Researcher: The target is a DUF7660 domain-containing protein from a Chitinophagaceae bacterium: MQFPDTNNINSRESFIEFIELLHADLNQNKEKWENSTLETFLETLAQYAKDIQGYYDYSTPGINADTPSWKVFADMLIGASVYE

The starting antibody Fv, numbered sequentially along each chain, is: VH: EVQLQESGPSLVKPSQTLSLTCSVTGDSRALNFISWIRKFPGNKLEYMGYIYVRESIYYHPSLKSRISITRDTSKNQHYLQLSSVTTEDTATYYCANLIRDYWGEGTLVTVSA VL: DIVLTQSPATLSVTPGDSVSLSCRASQSNEYVFHWYQQKSHESPRLLIKYASELESGIPSRFSGSGSGTDFTLSINSVETEDFGMYFCQQGWENLLTFGGGTKLEIK

Predicted structure:
Amino acid sequence: MQFPDTNNINSRESFIEFIELLHADLNQNKEKWENSTLETFLETLAQYAKDIQGYYDYSTPGINADTPSWKVFADMLIGASVYE
Amino acid sequence: EVQLQESGPSLVKPSQTLSLTCSVTGDSRALNFISWIRKFPGNKLEYMGYIYVRESIYYHPSLKSRISITRDTSKNQHYLQLSSVTTEDTATYYCANLIRDYWGEGTLVTVSA
Amino acid sequence: DIVLTQSPATLSVTPGDSVSLSCRASQSNEYVFHWYQQKSHESPRLLIKYASELESGIPSRFSGSGSGTDFTLSINSVETEDFGMYFCQQGWENLLTFGGGTKLEIK
């Protein structure tokens, strides 16, 4: 499963482009999504949002998930597709 | 209840490969982020590396040439391999999800001729 | 690499005493900083997140403070269940480091 680098998602336009790529990935690679239904995706989105600060602490210092940004929203959506 | 359990041989000879398995039960969400940590004689802890969703893998630089961390989500298992071991690799090895503070019980591996 | 130096290496106390454990980082940085406890024959457990945030389920006699290079774990009125090893941890990825530990033991 390959997703775009979210470091460049910093505007409404780049976020729109990201969503289009995410949708295309669902269509092309549905079997690789852990959460390919609306119910499981939304449930997992909430769970990943709870955990995402812990991941940033270990991988990307200085990102505060409590400060909304296009990157953080995109990261949460990617996590929702694969997080168990 | 979440449980992580390390398993593998307790004695490994120098120059061989140490191979350990981390099995996860209870809450499969623990599988999303597994770190390996070892505790040396004398109580020093060393962070070895992790594997995270989408196969994001990190290895500590001091181990990068010798370490491999992999997983098999269909078996709820993660694996550590450490090649070319010496007696300095004798330690208790832990797998852990540090985001949720879940730790295995640890397994002592002795490297001895 | 960041080196975390914990002092003292061993602290002998009587239950009821109040104590402070020190952890000094070799570099000032913005990395997250945590405290862990490990009792004999047990796995480590998280006590304090982000230098001062008490983890859920941890008794309020534990507290953490500090920033930059100097961090302190305080235990107000040590109980018999508190004896064991205490480790500080800081950093991420290739800089992730644990301190050498402080052993809290009965006098």

Modeller: Every structure and effect described here comes from computational prediction, not measurement.

Researcher: What happens with heavy I99Q and R100T plus light Y50S?

Modeller: The design ranks worse, so the start remains the reference. There, heavy Ile99 packs on target Gly54 and Tyr55, heavy Arg100 forms a salt bridge with target Asp51, and light Tyr50 hydrogen-bonds to target Asp57. With all three replaced, no reliable pose emerges, and their effects cannot be separated.

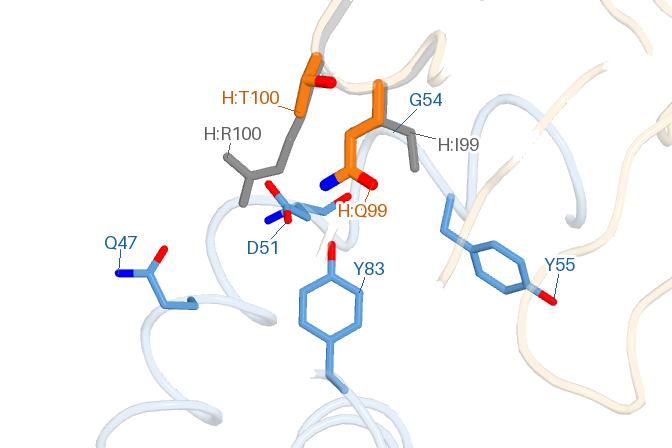
Heavy I99Q and R100T overlaid on the reference pose near target Asp51, Gly54 and Tyr55, with old side chains gray, new ones orange and target residues blue. Only one of the repeated predictions is pictured each time, with dashes for its possible hydrogen bonds; only those that persist from model to model count as bonds in the text.

Researcher: How about heavy R54N with light L96Y?

Modeller: That is predicted to be harmless, with no gain, and the reference stays. Heavy position 54 trades packing on target Ile78 and Val82 for a hydrogen bond to Tyr55. Light Tyr96 still packs on target Tyr58 and bonds to its backbone, but light Trp92 and Glu93 lose their contacts with that residue. Gains and losses may cancel.

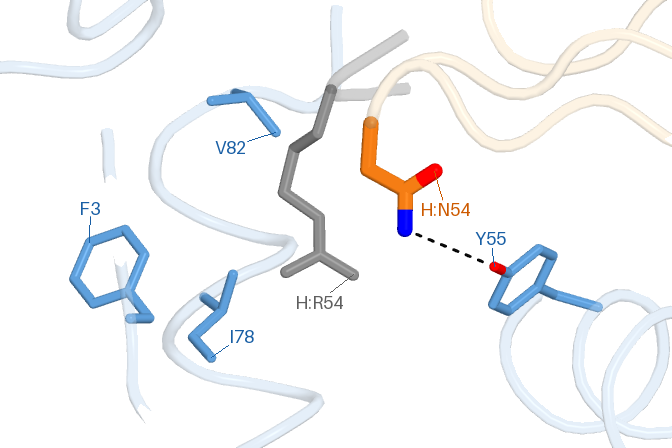
Heavy R54N with target Tyr55, Ile78 and Val82.

Researcher: And heavy V53F alone?

Modeller: Computed binding goes up, making this the reference. Valine in this CDR-H2 position touches target Val82 and Tyr83; phenylalanine also reaches Tyr48 and Tyr55. The larger ring probably fills this aromatic patch better, outweighing the hydrogen bond that heavy Tyr52 loses to target Tyr48.

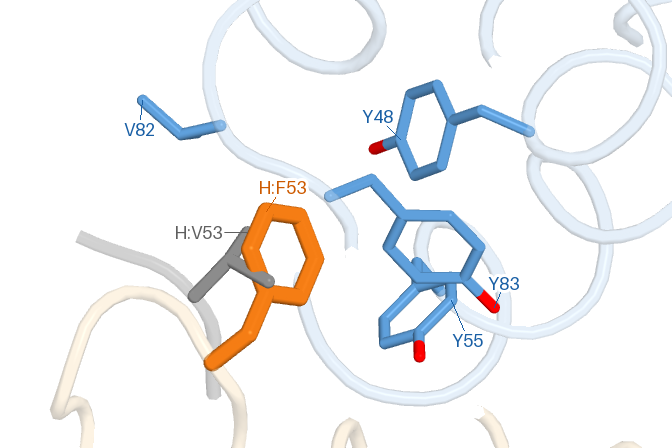
Heavy V53F among target Tyr48, Tyr55, Val82 and Tyr83.

Researcher: What does heavy E55D do?

Modeller: It ranks about level with the reference and is not kept. Neither acid makes steady contact with the target, which may be why shortening the side chain matters little. Elsewhere, light Glu93 loses its backbone hydrogen bond to target Tyr58 without apparent cost.

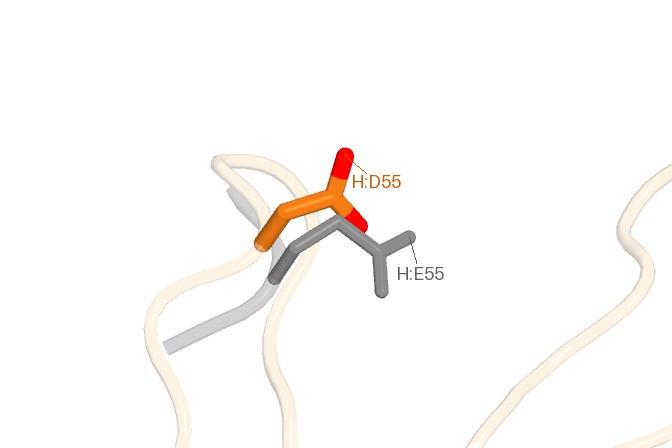
Heavy E55D, with no target residue near enough to draw.

Researcher: Suppose we combine heavy F53R, heavy I99T and light L96P.

Modeller: The combination is computed to be strongly unfavorable and is dropped. The complex becomes too uncertain to read new contacts. Arginine puts a charge where heavy Phe53 meets the target's aromatic patch, while threonine and proline replace hydrophobic side chains lying against target Tyr58. Any of these could contribute.

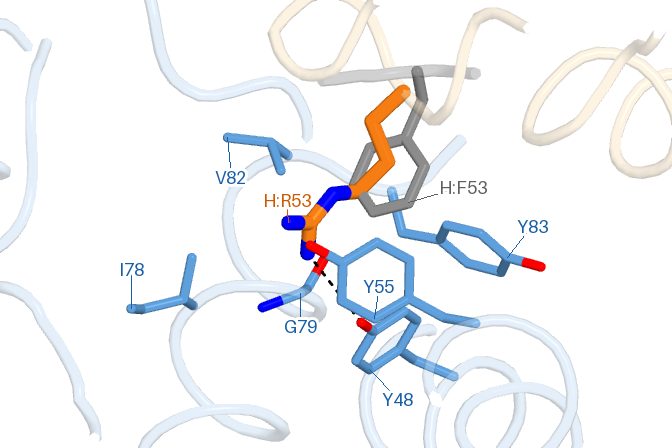
Heavy F53R beside target Tyr48, Tyr55, Val82 and Tyr83.

Researcher: What about heavy F33Y and R100S with light E93D?

Modeller: Computed binding goes down sharply, leaving the reference unchanged. Heavy Phe33 packs on target Tyr55 and Tyr58, where an added hydroxyl might not fit, and serine cannot reproduce heavy Arg100's salt bridge to target Asp51. Light Glu93 bonds through its backbone, which aspartate could in principle preserve. Without a dependable pose, the cause stays open.

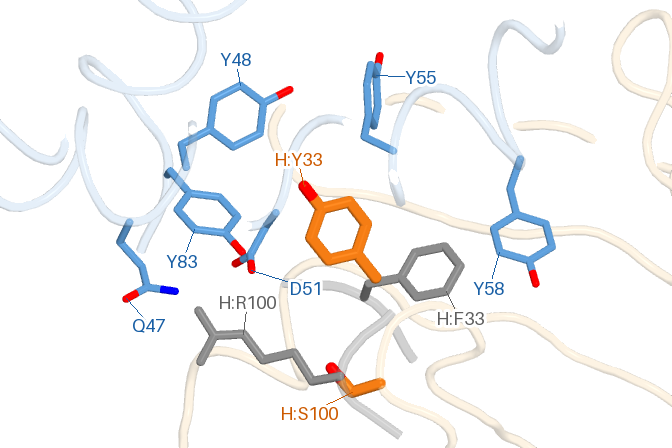
Heavy F33Y and R100S near target Asp51, Tyr55 and Tyr58.

Researcher: How do heavy F53Y, heavy R100H and light L96S fare?

Modeller: They rank worse and are set aside. Heavy Tyr53 keeps the ring's packing and adds a hydrogen bond to target Tyr48. However, heavy His100 offers target Asp51 a hydrogen bond in place of the salt bridge, and light Ser96 only grazes target Tyr58. Those two seem likelier causes, though neither is isolated.

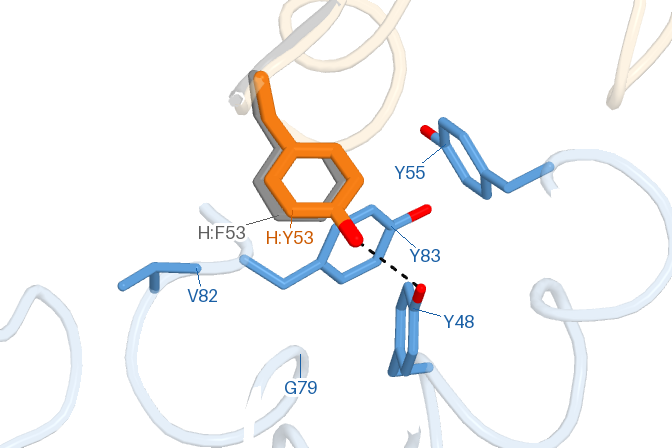
Heavy F53Y with target Tyr48, Tyr55, Val82 and Tyr83.

Researcher: And heavy N32L together with light E93F?

Modeller: The pair is predicted to be very harmful and is discarded. Heavy Asn32, in CDR-H1, packs on target Tyr83 and Glu84 and hydrogen-bonds to the Glu84 backbone. Leucine is similar in size but has no polar group. The bulky light Phe93 could also disturb the loop beside target Tyr58; the model cannot place the antibody firmly enough to tell.

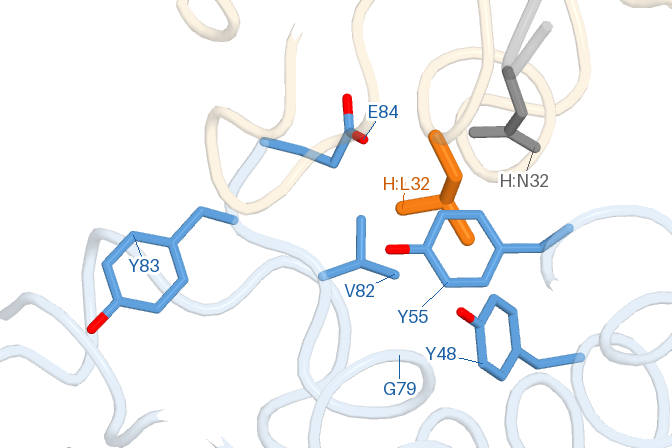
Heavy N32L near target Tyr83 and Glu84.

Researcher: What comes of heavy F33K and F53L plus light V32A?

Modeller: This design ranks far worse, so the reference holds. Both heavy-chain rings that lie against target Tyr55 are gone, and alanine shortens the light-chain side chain touching target Asp57. No trustworthy pose results, plausibly because so much packing disappears at once.

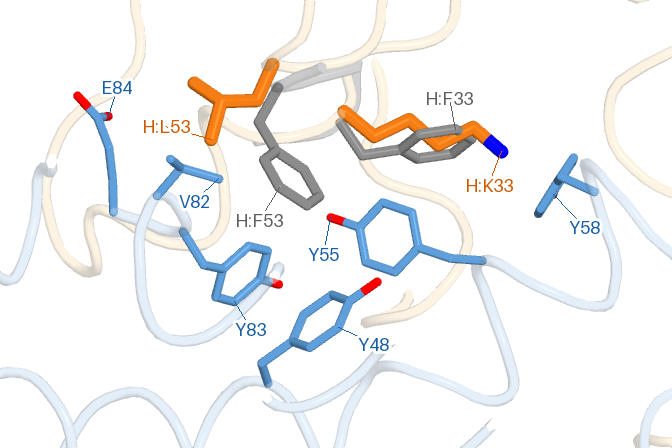
Heavy F33K and F53L overlaid on the reference pose, with target Tyr48, Tyr55, Tyr58 and Tyr83.

Researcher: What about light Y50F by itself?

Modeller: Computed binding goes down steeply, and the tyrosine stays. In CDR-L2, it both packs on target Asp57 and hydrogen-bonds to it. Phenylalanine lacks only the hydroxyl, yet the pose is no longer well defined. That suggests the hydrogen bond is an anchor the ring alone cannot replace.

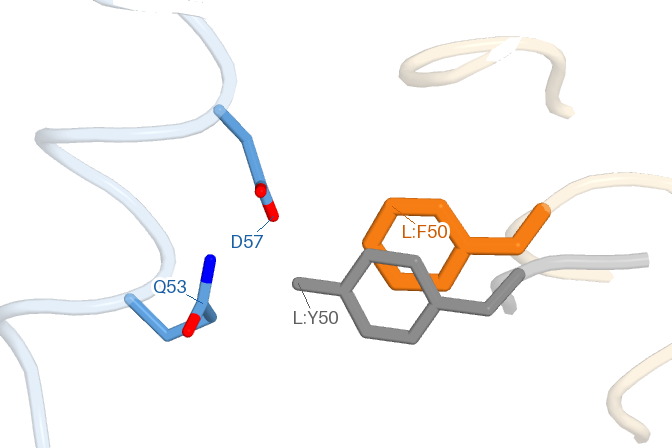
Light Y50F beside target Gln53 and Asp57.

Researcher: And heavy R100K with light Y50S?

Modeller: These are computed to be highly unfavorable and are not adopted. Lysine preserves the positive charge facing target Asp51, while serine is probably too short to reach target Asp57 as tyrosine does. The binding mode is unresolved, and given light Y50F, losing that tyrosine could be explanation enough.

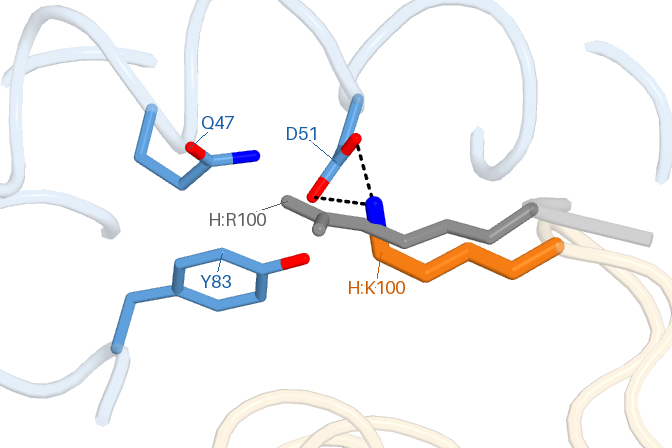
Heavy R100K near target Gln47, Asp51 and Tyr83.

Researcher: How does the combination of heavy L31R, heavy R54L and light G91N do?

Modeller: It is predicted to be helpful and becomes the reference. Heavy Arg31 forms a salt bridge with target Glu84, which leucine only brushes. Heavy Leu54 packs on target Ile78, where arginine makes marginal contact in the outgoing reference. Light Asn91 hydrogen-bonds to the target's Asp57 backbone, where glycine has no steady contact. Each suits its partner, so the credit is shared, although light Trp92 and Glu93 lose their target contacts.

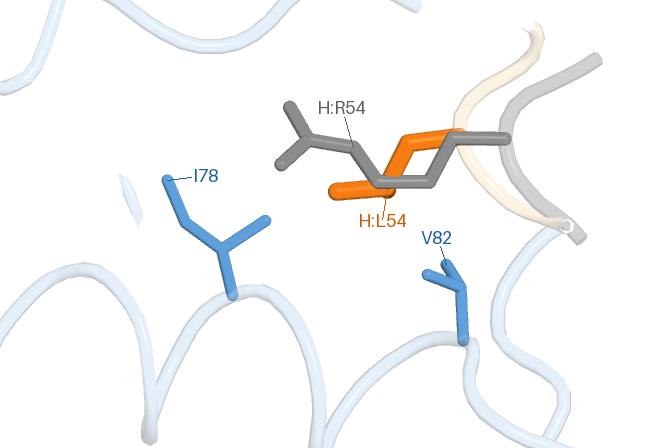
Heavy R54L with target Ile78 and Val82.

Researcher: What about heavy R29N and R100I?

Modeller: They rank much worse, and both arginines stay. Heavy Arg29 packs on target Gln47 and Glu84 and bonds to the Glu84 backbone, a reach asparagine probably lacks. Isoleucine gives up the salt bridge to target Asp51. Removing two positive charges beside an acidic surface may matter, but no convincing pose is available to check.

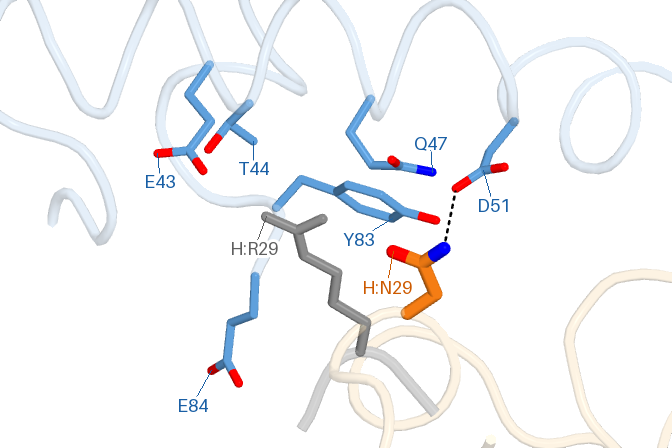
Heavy R29N near target Gln47, Asp51 and Glu84.

Researcher: What happens with heavy E55D, light W92G and light E93S?

Modeller: Computed binding goes up, and all three enter the reference. None of the old side chains holds the target steadily, and among the new residues only light Gly92 even skims it, at Pro61. Nearby, light Tyr31 gains packing on target Pro61, and light Asn91 on target Tyr58. Since heavy E55D alone is neutral in an earlier background, a trimmed CDR-L3 letting its neighbors settle closer is the likelier explanation.

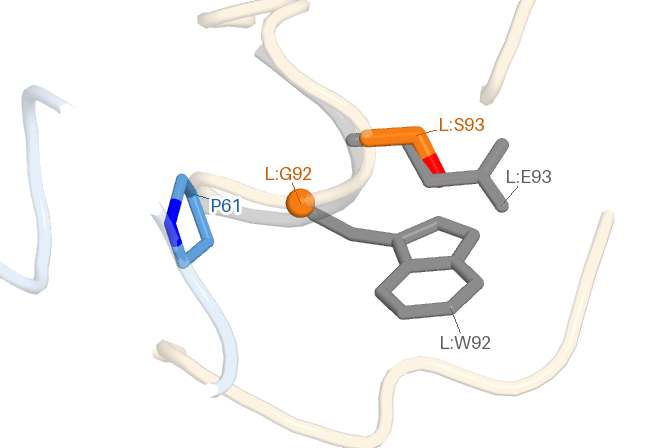
Light W92G and E93S with target Pro61.

Researcher: And heavy Y52N with light V32L?

Modeller: The pair is computed to be favorable and is carried forward. Light Leu32 keeps valine's packing on target Asp57 and extends to Pro61, while light Tyr31 loses target Pro61 and Gly62. Heavy Asn52 gives up most of tyrosine's contact with target Tyr55. These exchanges do not clearly explain the gain.

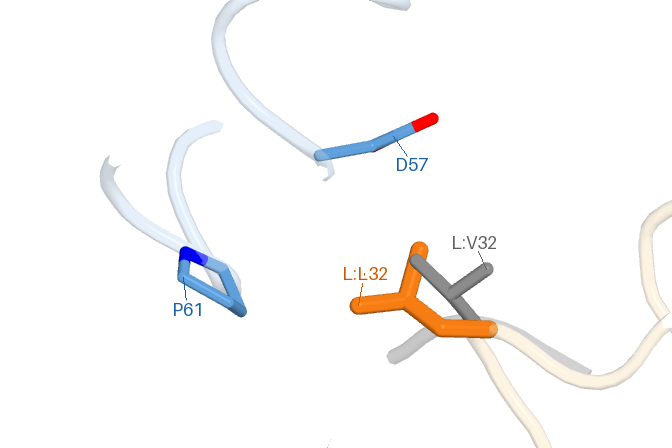
Light V32L beside target Asp57 and Pro61.

Researcher: What do heavy R100F and light L96V do?

Modeller: This design ranks better and takes over as the reference. Heavy Phe100 packs on target Asp51 instead of forming a salt bridge, so that position need not be charged. Light Val96 still packs on target Tyr58, and light Gln89 gains a hydrogen bond to it, perhaps because valine leaves room. Heavy Leu54 also reaches target Phe3. In this model, heavy Arg29 makes a salt bridge with Asp51, which may compensate for the missing arginine.

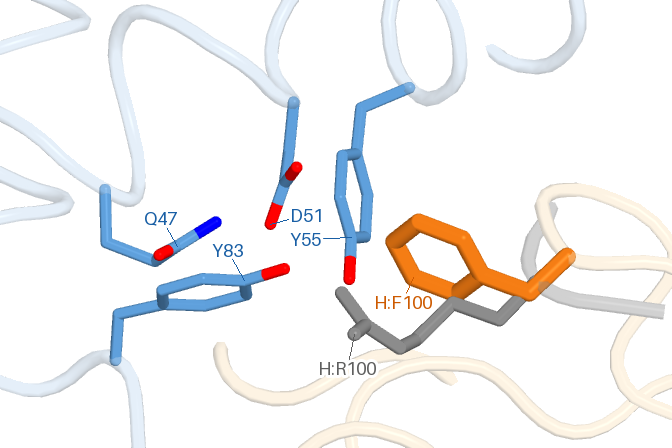
Heavy R100F with target Gln47, Asp51, Tyr55 and Tyr83.

Researcher: Which design is best overall?

Modeller: That last one, which ranks far better than the start and has a confidently predicted interface. It carries heavy L31R, Y52N, V53F, R54L, E55D and R100F, and light V32L, G91N, W92G, E93S and L96V.

Its sequence is: VH: EVQLQESGPSLVKPSQTLSLTCSVTGDSRARNFISWIRKFPGNKLEYMGYINFLDSIYYHPSLKSRISITRDTSKNQHYLQLSSVTTEDTATYYCANLIFDYWGEGTLVTVSA VL: DIVLTQSPATLSVTPGDSVSLSCRASQSNEYLFHWYQQKSHESPRLLIKYASELESGIPSRFSGSGSGTDFTLSINSVETEDFGMYFCQQNGSNLVTFGGGTKLEIK

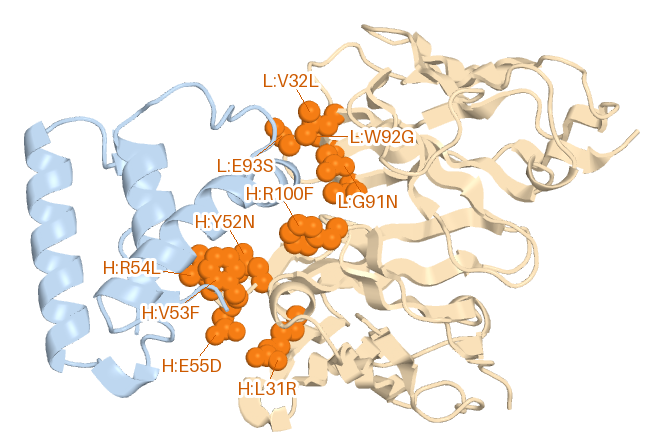
The whole final complex, with the target pale blue, the binder pale orange and side chains that differ from the start as orange spheres.

Researcher: So what does this target want from a binder?

Modeller: The predictions favor hydrophobic packing on its tyrosines and polar partners for its acids. Heavy position 53 suits a ring against target Tyr48, Tyr55, Val82 and Tyr83, with heavy Leu54 alongside on Ile78 and Phe3. Heavy Phe33 and Ile99 cover target Tyr55 and Tyr58, and heavy Tyr47, Tyr50 and Leu98 and light Val96 further enclose Tyr58.

Target Asp57 favors hydrogen bonds, from light Asn91 to its backbone and especially from light Tyr50. Target Glu84 pairs with heavy Arg31 and framework Arg71, while heavy Asn32 holds its backbone. Target Asp51 accepts phenylalanine at heavy 100 in a design where heavy Arg29 supplies the charge. Small residues at light 92 and 93 also appear suitable.

The clearest thing to avoid is removing the light Tyr50 hydroxyl. Designs that put charged or small polar residues at heavy 33, 53 or 99 or light 96, or that replace heavy Arg29 or Asn32, are also predicted to fare worse, though always alongside other replacements, so those warnings are less certain.